The target is an M67 family peptidase from the Terrabacteria group.

Target sequence: MLAGGSDSLVIERIHLNDMVAHADAEYPNECCGLLSGSGLVAKRIHRMTNTEASPVLYVMDPREQIRVFDDIDQQGEDLIAIYHSHTHTEAYPSPTDVRLAYYPDSIYLIVSLSDRAAPVARAFRIVDSVISEVPVEVR

Starting binder sequence: MKKPSSRERRRRYYIPALIQLMDMLMEAIPDGDIEKLSEIMEDIIEVLKSLGKLKNEEVEEFIKMLRSNDKESIIEVASELVGIIEDIIKKEE

Predicted starting complex, target first:
């Protein structure tokens, strides 16, 4: 396996569809959740509750976070990505997203419903307020 | 590639959660909403318990104080929790 693309976030079509469905179900509020797996390959999706019920802000329920972190650890997986939706803006981190990026080791995946007929998913690392894009590979 | 231990993963996941909860607590203090402060602090207590930083007896006592409807008790718990979190963050840098 000498192929390039070793730094891409790898997700399954079914997980992408689930994130889009989650975002659509919560519209016009932002949704949020977690992807867990190994390395950069996502294996499971965890829908989370946005405690703010807001179209411009998300805060994951802290008790759900702890339960899901425990589950991820028990399964021998890692937290790979934190996802949330943008209901009216592009799939790119807002200044608020950068300020609230408490997990520098995680990928931040943003699903935009600014065009609900054509959702867009993009992934980023946010380290010390520096945004860098991560390619997304859907299998 | 070195795979982090289960304990290292718990610290990496839970320390950011504690930092976020502490920021939420500090932002809510000026509002004076005792119920919201208590909710945030109960979440903090749960995270600290998961990190092994509070014994079950300490958790029960803090929860009892938060639910006493006594402002001084709630303020005392807040002061204790902030101190614990700051010490943890300082040591885990």
């Amino acid at each position: 396996m000498l192929a390039g693309g070793s730094d891409s976030l790898v997700i399954e079509r079914i997980h992408l569809n689930d994130m889009v469905a989650h975002a659509d179900a919560e519209y016009p509020n932002e949704c949020c959740g977690l992807l867990s797996g190994s390395g950069l390959v996502a294996k499971r999706i965890h829908r989370m509750t946005n405690t703010e019920a807001s179209p411009v802000l998300y805060v994951m329920d802290p008790r759900e976070q702890i339960r899901v972190f425990d589950d991820i650890d028990q399964q021998g997986e890692d937290l790979i990505a934190i996802y949330h939706s943008h209901t009216h803006t592009e799939a790119y981190p807002s200044p608020t997203d950068v300020r609230l990026a408490y997990y520098p080791d995680s990928i931040y995946l943003i699903v935009s419903l600014s065009d609900r007929a054509a959702p867009v998913a993009r992934a980023f690392r946010i380290v010390d307020s520096v945004i860098s894009e991560v390619p997304v590979e859907v299998r | 590639m070195k795979k982090p231990s289960s304990r290292e993963r718990r610290r990496r996941y839970y320390i950011p959660a504690l930092i976020q909860l502490m920021d939420m607590l500090m932002e809510a203090i000026p509002d004076g909403d005792i119920e919201k402060l208590s909710e945030i602090m109960e979440d903090i207590i749960e995270v600290l318990k998961s990190l092994g930083k509070l014994k079950n007896e300490e958790v029960e006592e803090f929860i009892k104080m938060l639910r006493s409807n006594d402002k001084e008790s709630i303020i005392e718990v807040a002061s204790e929790l902030v101190g614990i979190i700051e010490d943890i963050i300082k040591k885990e840098e």

All structures and outcomes described here are computed predictions, not laboratory measurements.

## Mutant 1: D43W

Binder Asp43, in helix 3, rests against target Pro62 and forms a salt bridge with target Arg63. For this binder, D43W is predicted to help binding, and the mutant becomes the working design.

Trp43 lies against target Thr51, Pro62 and Arg63. The salt bridges from binder positions 42 and 43 to that arginine both disappear, so covering this patch with a broad ring seems worth more than pairing its charge.

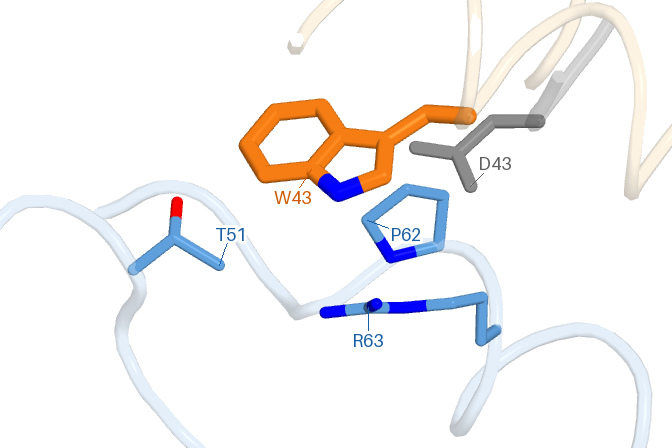
D43W beside target Thr51, Pro62 and Arg63, with the old side chain gray, the new one orange and target residues blue. The close-ups each come from a single predicted structure, whose polar contacts are dashed; the text counts only contacts that most of the models share.

## Mutant 2: R10K, Q20S, E46D

Binder Arg10 grazes target Asp70, while binder Gln20 and Glu46 lean on target Tyr102 and Arg63, respectively. The predicted effect of these swaps on the target is a large impairment, and they are dropped.

Lys10 has no stable partner, Ser20 still meets target Tyr102, and Asp46 adds a salt bridge to target Arg63. Binder Asp23 stops packing against the tyrosine. Thinner coverage of that ring may contribute, but the three effects cannot be separated.

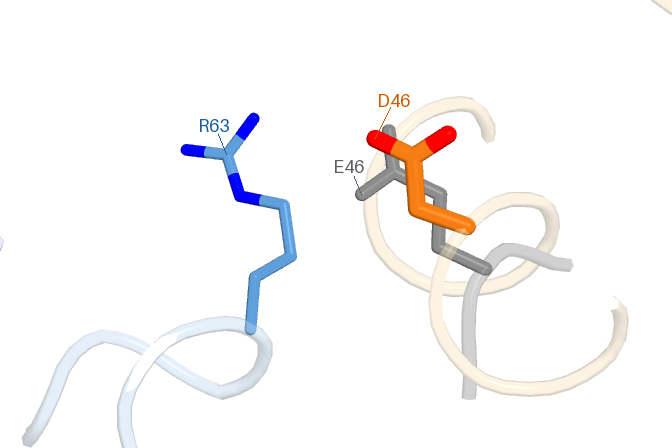
E46D beside target Arg63.

## Mutant 3: Y14W

Binder Tyr14, in helix 2, contacts target Ile66 and Phe69 and hydrogen-bonds to target Asp70. With Y14W, the binder is expected to bind about as tightly as the working design, which keeps tyrosine.

Trp14 touches all three residues and hydrogen-bonds to target Asp73. New contacts appear near the binder's N-terminus, but hydrogen bonds from binder Tyr13 to the target Leu79 backbone and from the binder Ala17 backbone to target Tyr103 are lost. Gains and losses plausibly cancel.

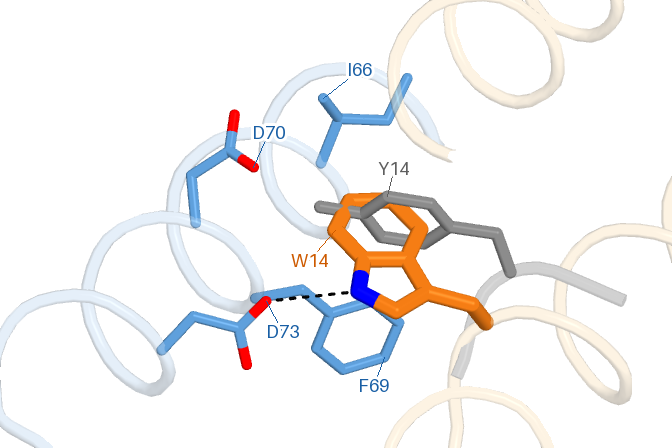
Y14W with target Ile66, Phe69, Asp70 and Asp73.

## Mutant 4: P16S

Binder Pro16, in helix 2, sits against target Tyr102 and Tyr103. Modelled engagement of the target wanes with P16S, so proline stays.

Ser16 still touches target Tyr103 and hydrogen-bonds to the target Tyr102 backbone, while binder Ala17 loses its backbone bond to the target. Proline's rigid, nonpolar ring probably suits these aromatics better and holds the neighboring backbone in place.

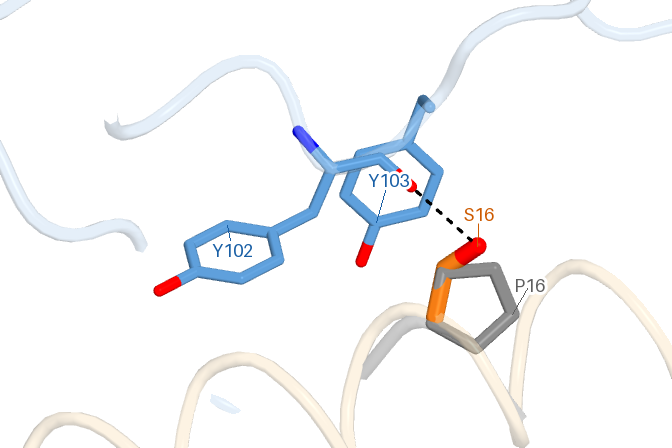
P16S beside target Tyr102 and Tyr103.

## Mutant 5: Q20Y, E27R, E46S

Binder Gln20 contacts target Tyr102, binder Glu27 pairs with target Arg99, and binder Glu46 touches target Arg63. Together, these swaps are predicted to hinder binding severely, and none is kept.

The mutant cannot be placed reliably on the target, so there are no contacts to interpret. Removing two acids near target arginines, and making one position positive, may spoil the charge match; the bulk of binder Tyr20 could also matter.

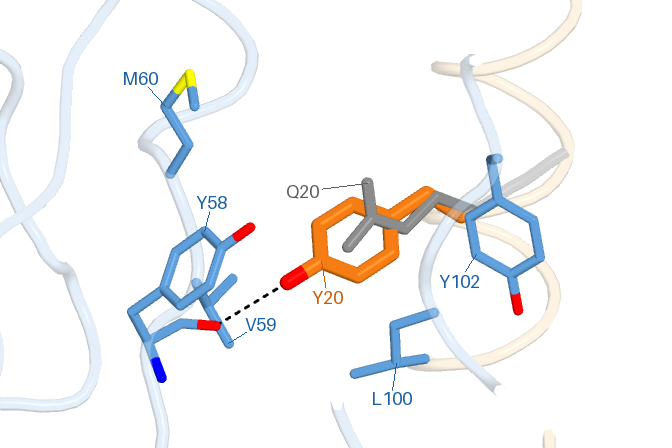
Q20Y with target Tyr58, Val59, Met60, Leu100 and Tyr102.

## Mutant 6: Y13K, V47S, E80K

Binder Tyr13, in a loop, lies against target Phe69 and Leu79 and makes hydrogen bonds with target Leu79 and Tyr103. Binder Val47 touches target Pro62 and Ile66, while binder Glu80 has no lasting contact. The computed effect is a large impairment, leaving the working design unchanged.

The binder shifts. Its Lys13 pairs with target Asp73, its Arg9 loses that same salt bridge, and its Ser47 retains only target Ile66. Putting polar side chains at two hydrophobic contacts is a likely cost, though no swap is isolated.

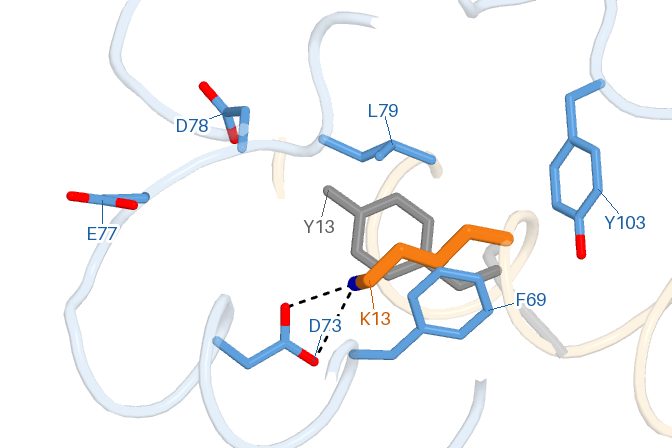
Y13K with target Phe69, Asp73, Glu77, Asp78, Leu79 and Tyr103.

## Mutant 7: V47I

Binder Val47, in helix 3, spans target Pro62 and Ile66. With V47I, the binder is predicted to hold the target more loosely, so valine stays.

Ile47 touches only target Ile66. Binder Trp43 loses target Arg63, and binder Glu27 loses its salt bridge to target Arg99. The fit may be close enough that one extra carbon disturbs other contacts.

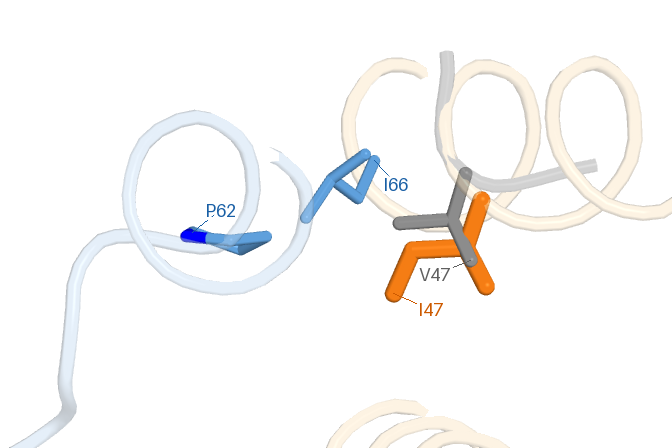
V47I beside target Pro62 and Ile66.

## Mutant 8: A17F

Binder Ala17, in helix 2, hydrogen-bonds through its backbone to target Tyr103. Predicted engagement remains essentially unchanged with A17F, and the working design keeps alanine.

Phe17 reaches target Pro62, Gln65, Ile66 and Phe69. However, binder Met24, Glu27 and Lys36 lose their respective contacts with target Val59, Arg99 and Glu52, which may offset the added packing.

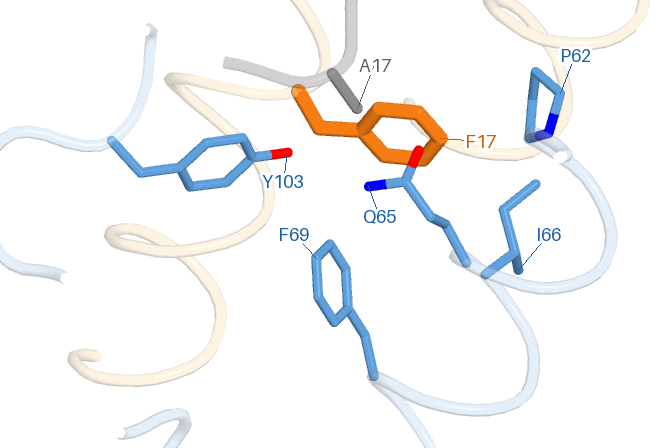
A17F with target Pro62, Gln65, Ile66, Phe69 and Tyr103.

## Mutant 9: R9W, W43F, V47A

Binder Arg9, in helix 1, forms a salt bridge with target Asp73. Binder Trp43 covers target Thr51, Pro62 and Arg63, and binder Val47 meets target Pro62 and Ile66. For this binder, the combination is expected to hinder binding greatly, and it is discarded.

No dependable bound arrangement emerges. Removing a charge pair while shrinking two packing residues may weaken too many anchors at once.

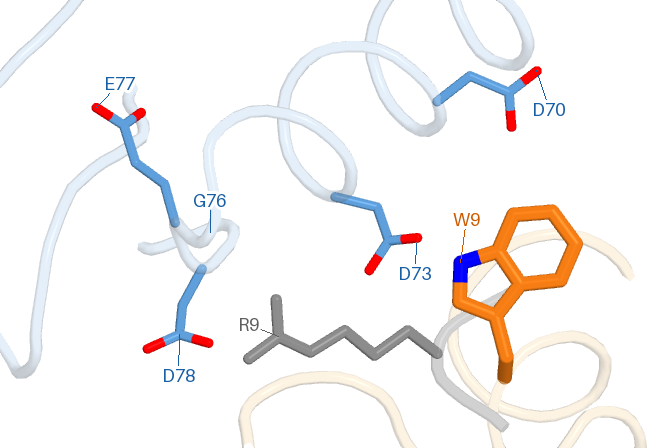
R9W with target Asp70, Asp73, Gly76, Glu77 and Asp78.

## Mutant 10: A17F, I19V, S50L

Binder Ala17 has its backbone bond to target Tyr103, binder Ile19 rests on target Tyr102, and binder Ser50 brushes target Ile66. The prediction for this trio is an improvement, and all three swaps enter the working design.

Phe17 again covers target Pro62, Gln65, Ile66 and Phe69. Val19 keeps target Tyr102, and Leu50 only grazes target Ile66 and Asp70. Binder Gln20 gains a hydrogen bond to target Tyr103, and binder Met24 and Trp43 reach target Pro62 and Ile66, respectively. Binder Tyr13 loses its hydrogen bond to target Leu79.

Since A17F alone is neutral, one or both companions appear to matter, perhaps by helping the binder settle around the new ring.

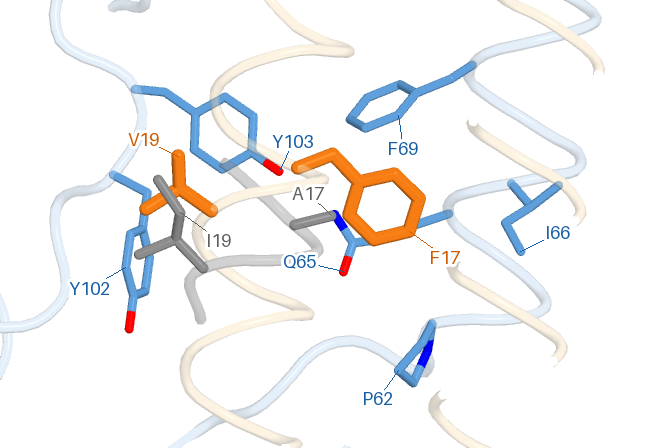
A17F and I19V with target Pro62, Gln65, Ile66, Phe69, Tyr102 and Tyr103.

## Mutant 11: Y13R

Binder Tyr13 now nestles among target Phe69, Ile72, Asp78, Leu79 and Tyr103. With Y13R, the binder is modelled as binding more loosely, so tyrosine stays.

Arg13 forms a salt bridge with target Asp73 and a hydrogen bond to the target Glu77 backbone, but no longer contacts target Asp78 or Tyr103. This largely hydrophobic site seems to prefer a ring to a charge, consistent with the mutant containing Y13K.

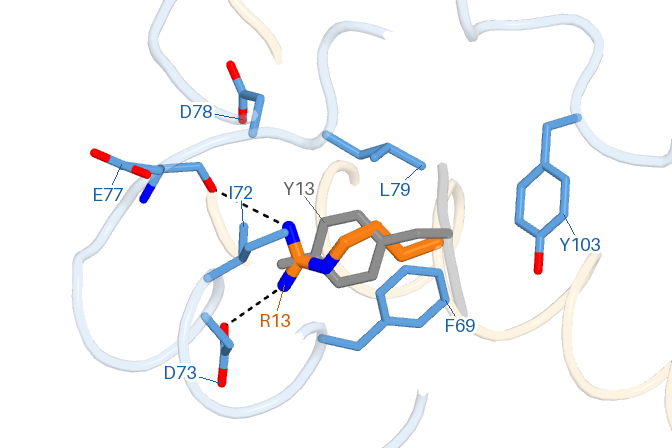
Y13R with target Phe69, Ile72, Asp73, Glu77, Asp78, Leu79 and Tyr103.

## Mutant 12: Y14W

Binder Tyr14 now touches target Phe69 and hydrogen-bonds to the target Asp70 backbone. Predicted engagement strengthens with Y14W, and the swap is carried forward.

Trp14 spreads over target Phe69, Asp70 and Asp73, and both it and binder Tyr13 hydrogen-bond to the last of these. The two hydrogen bonds this swap costs in mutant 3 are already absent here, which may explain why it now pays off.

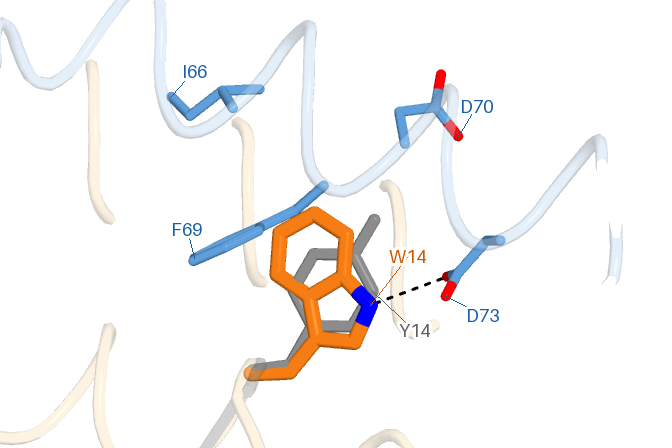
Y14W with target Ile66, Phe69, Asp70 and Asp73.

## Mutant 13: F17S

Binder Phe17 lies across target Pro62, Gln65, Ile66 and Phe69. For this binder, F17S is predicted to hinder binding, so phenylalanine stays.

Ser17 hydrogen-bonds to target Gln65 and, through its backbone, to target Tyr103. The binder moves, and its Arg10 replaces its Arg9 at target Asp73. The polar contacts apparently cannot substitute for the ring's packing.

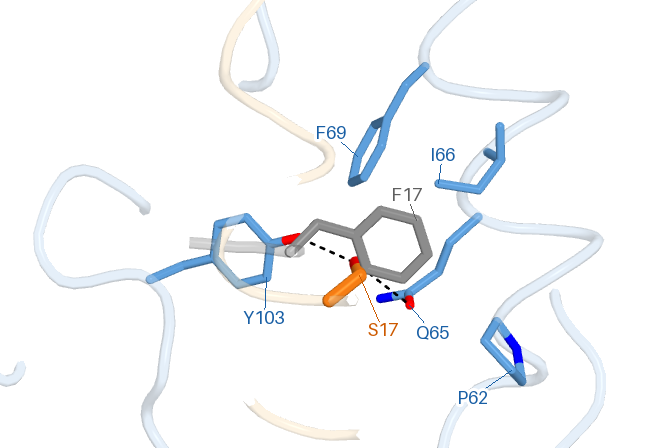
F17S with target Pro62, Gln65, Ile66, Phe69 and Tyr103.

## Mutant 14: R9K, R12E, Q20K

Binder Arg9 and Arg12 form salt bridges with target Asp73 and Asp78, respectively. Binder Gln20 touches target Tyr102 and hydrogen-bonds to target Tyr103. The computed effect of these swaps is an impairment, and none is kept.

Lys9 makes no stable contact, Glu12 only skims target Asp105, and Lys20 moves its hydrogen bond to target Gln65. Losing both salt bridges and placing an acid near an acidic patch probably contributes, though the individual costs are unknown.

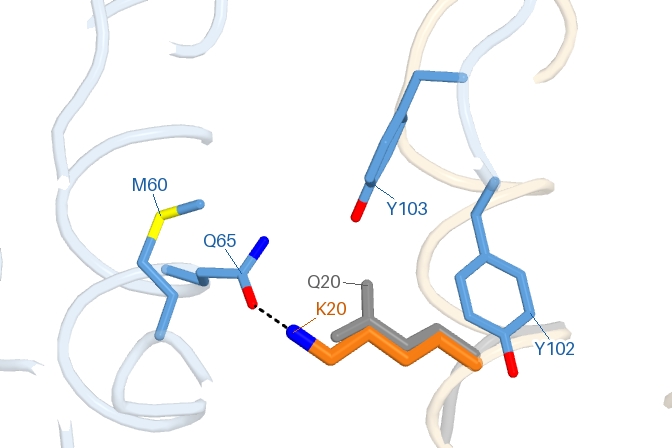
Q20K with target Met60, Gln65, Tyr102 and Tyr103.

## Mutant 15: K3R

Binder Lys3, in the N-terminal loop, scarcely reaches target Gly76. With K3R, the binder is expected to bind much like the working design, which keeps lysine.

Arg3 makes the same marginal contact, so exchanging one positive side chain for another probably changes little.

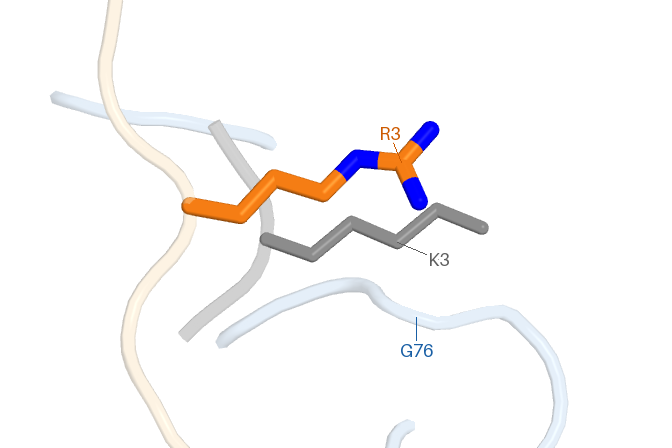
K3R near target Gly76.

## Mutant 16: L50F

Binder Leu50, in helix 3, lightly brushes target Ile66 and Asp70. Modelled engagement weakens with L50F, so leucine stays.

Phe50 presses against target Asp70. A bulky nonpolar ring may shield that carboxylate from water without offering it a hydrogen bond.

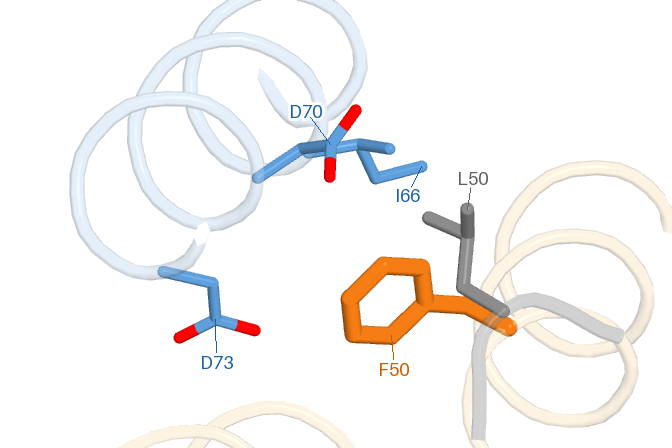
L50F with target Ile66, Asp70 and Asp73.

## What the target wants from a binder

The best design overall is mutant 12, which carries Y14W, A17F, I19V, D43W and S50L. It is predicted to bind far better than the starting binder, with a confidently modelled interface.

Final binder sequence: MKKPSSRERRRRYWIPFLVQLMDMLMEAIPDGDIEKLSEIMEWIIEVLKLLGKLKNEEVEEFIKMLRSNDKESIIEVASELVGIIEDIIKKEE

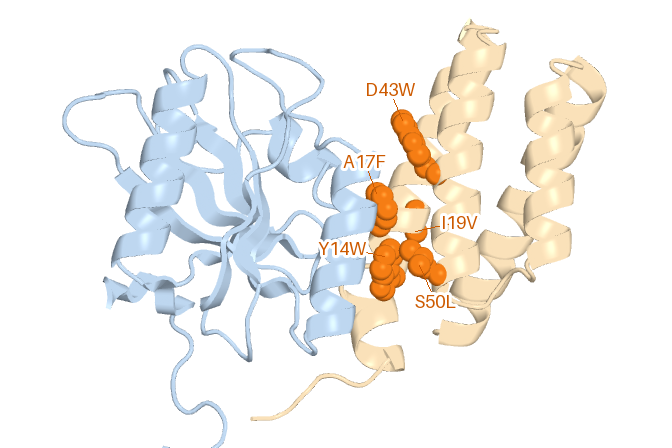
The whole final complex, with the target pale blue, the binder pale orange and side chains that differ from the start as orange spheres.

The predictions favor aromatic coverage of the target helix running from Pro62 to Asp73. Binder Trp43 covers the proline end, binder Phe17 the middle, and binder Tyr13 and Trp14 pack around target Phe69 while hydrogen-bonding to target Asp73. Compact nonpolar residues suit binder positions 47 and 16: valine against target Ile66 and proline against target Tyr103.

Binder Val19, Gln20 and Asp23 cover target Tyr102, and binder Arg9 and Arg12 pair with target Asp73 and Asp78. These look worth keeping, although the support comes only from modelled contacts and combined swaps.

The predictions disfavor trading the binder's rings at positions 13, 16 or 17 for polar side chains, even when new hydrogen bonds or salt bridges form. They also disfavor extra bulk at binder Val47 or Leu50 and, less certainly, placing like charges opposite each other. A neutral swap that adds packing deserves another look once its neighbors change.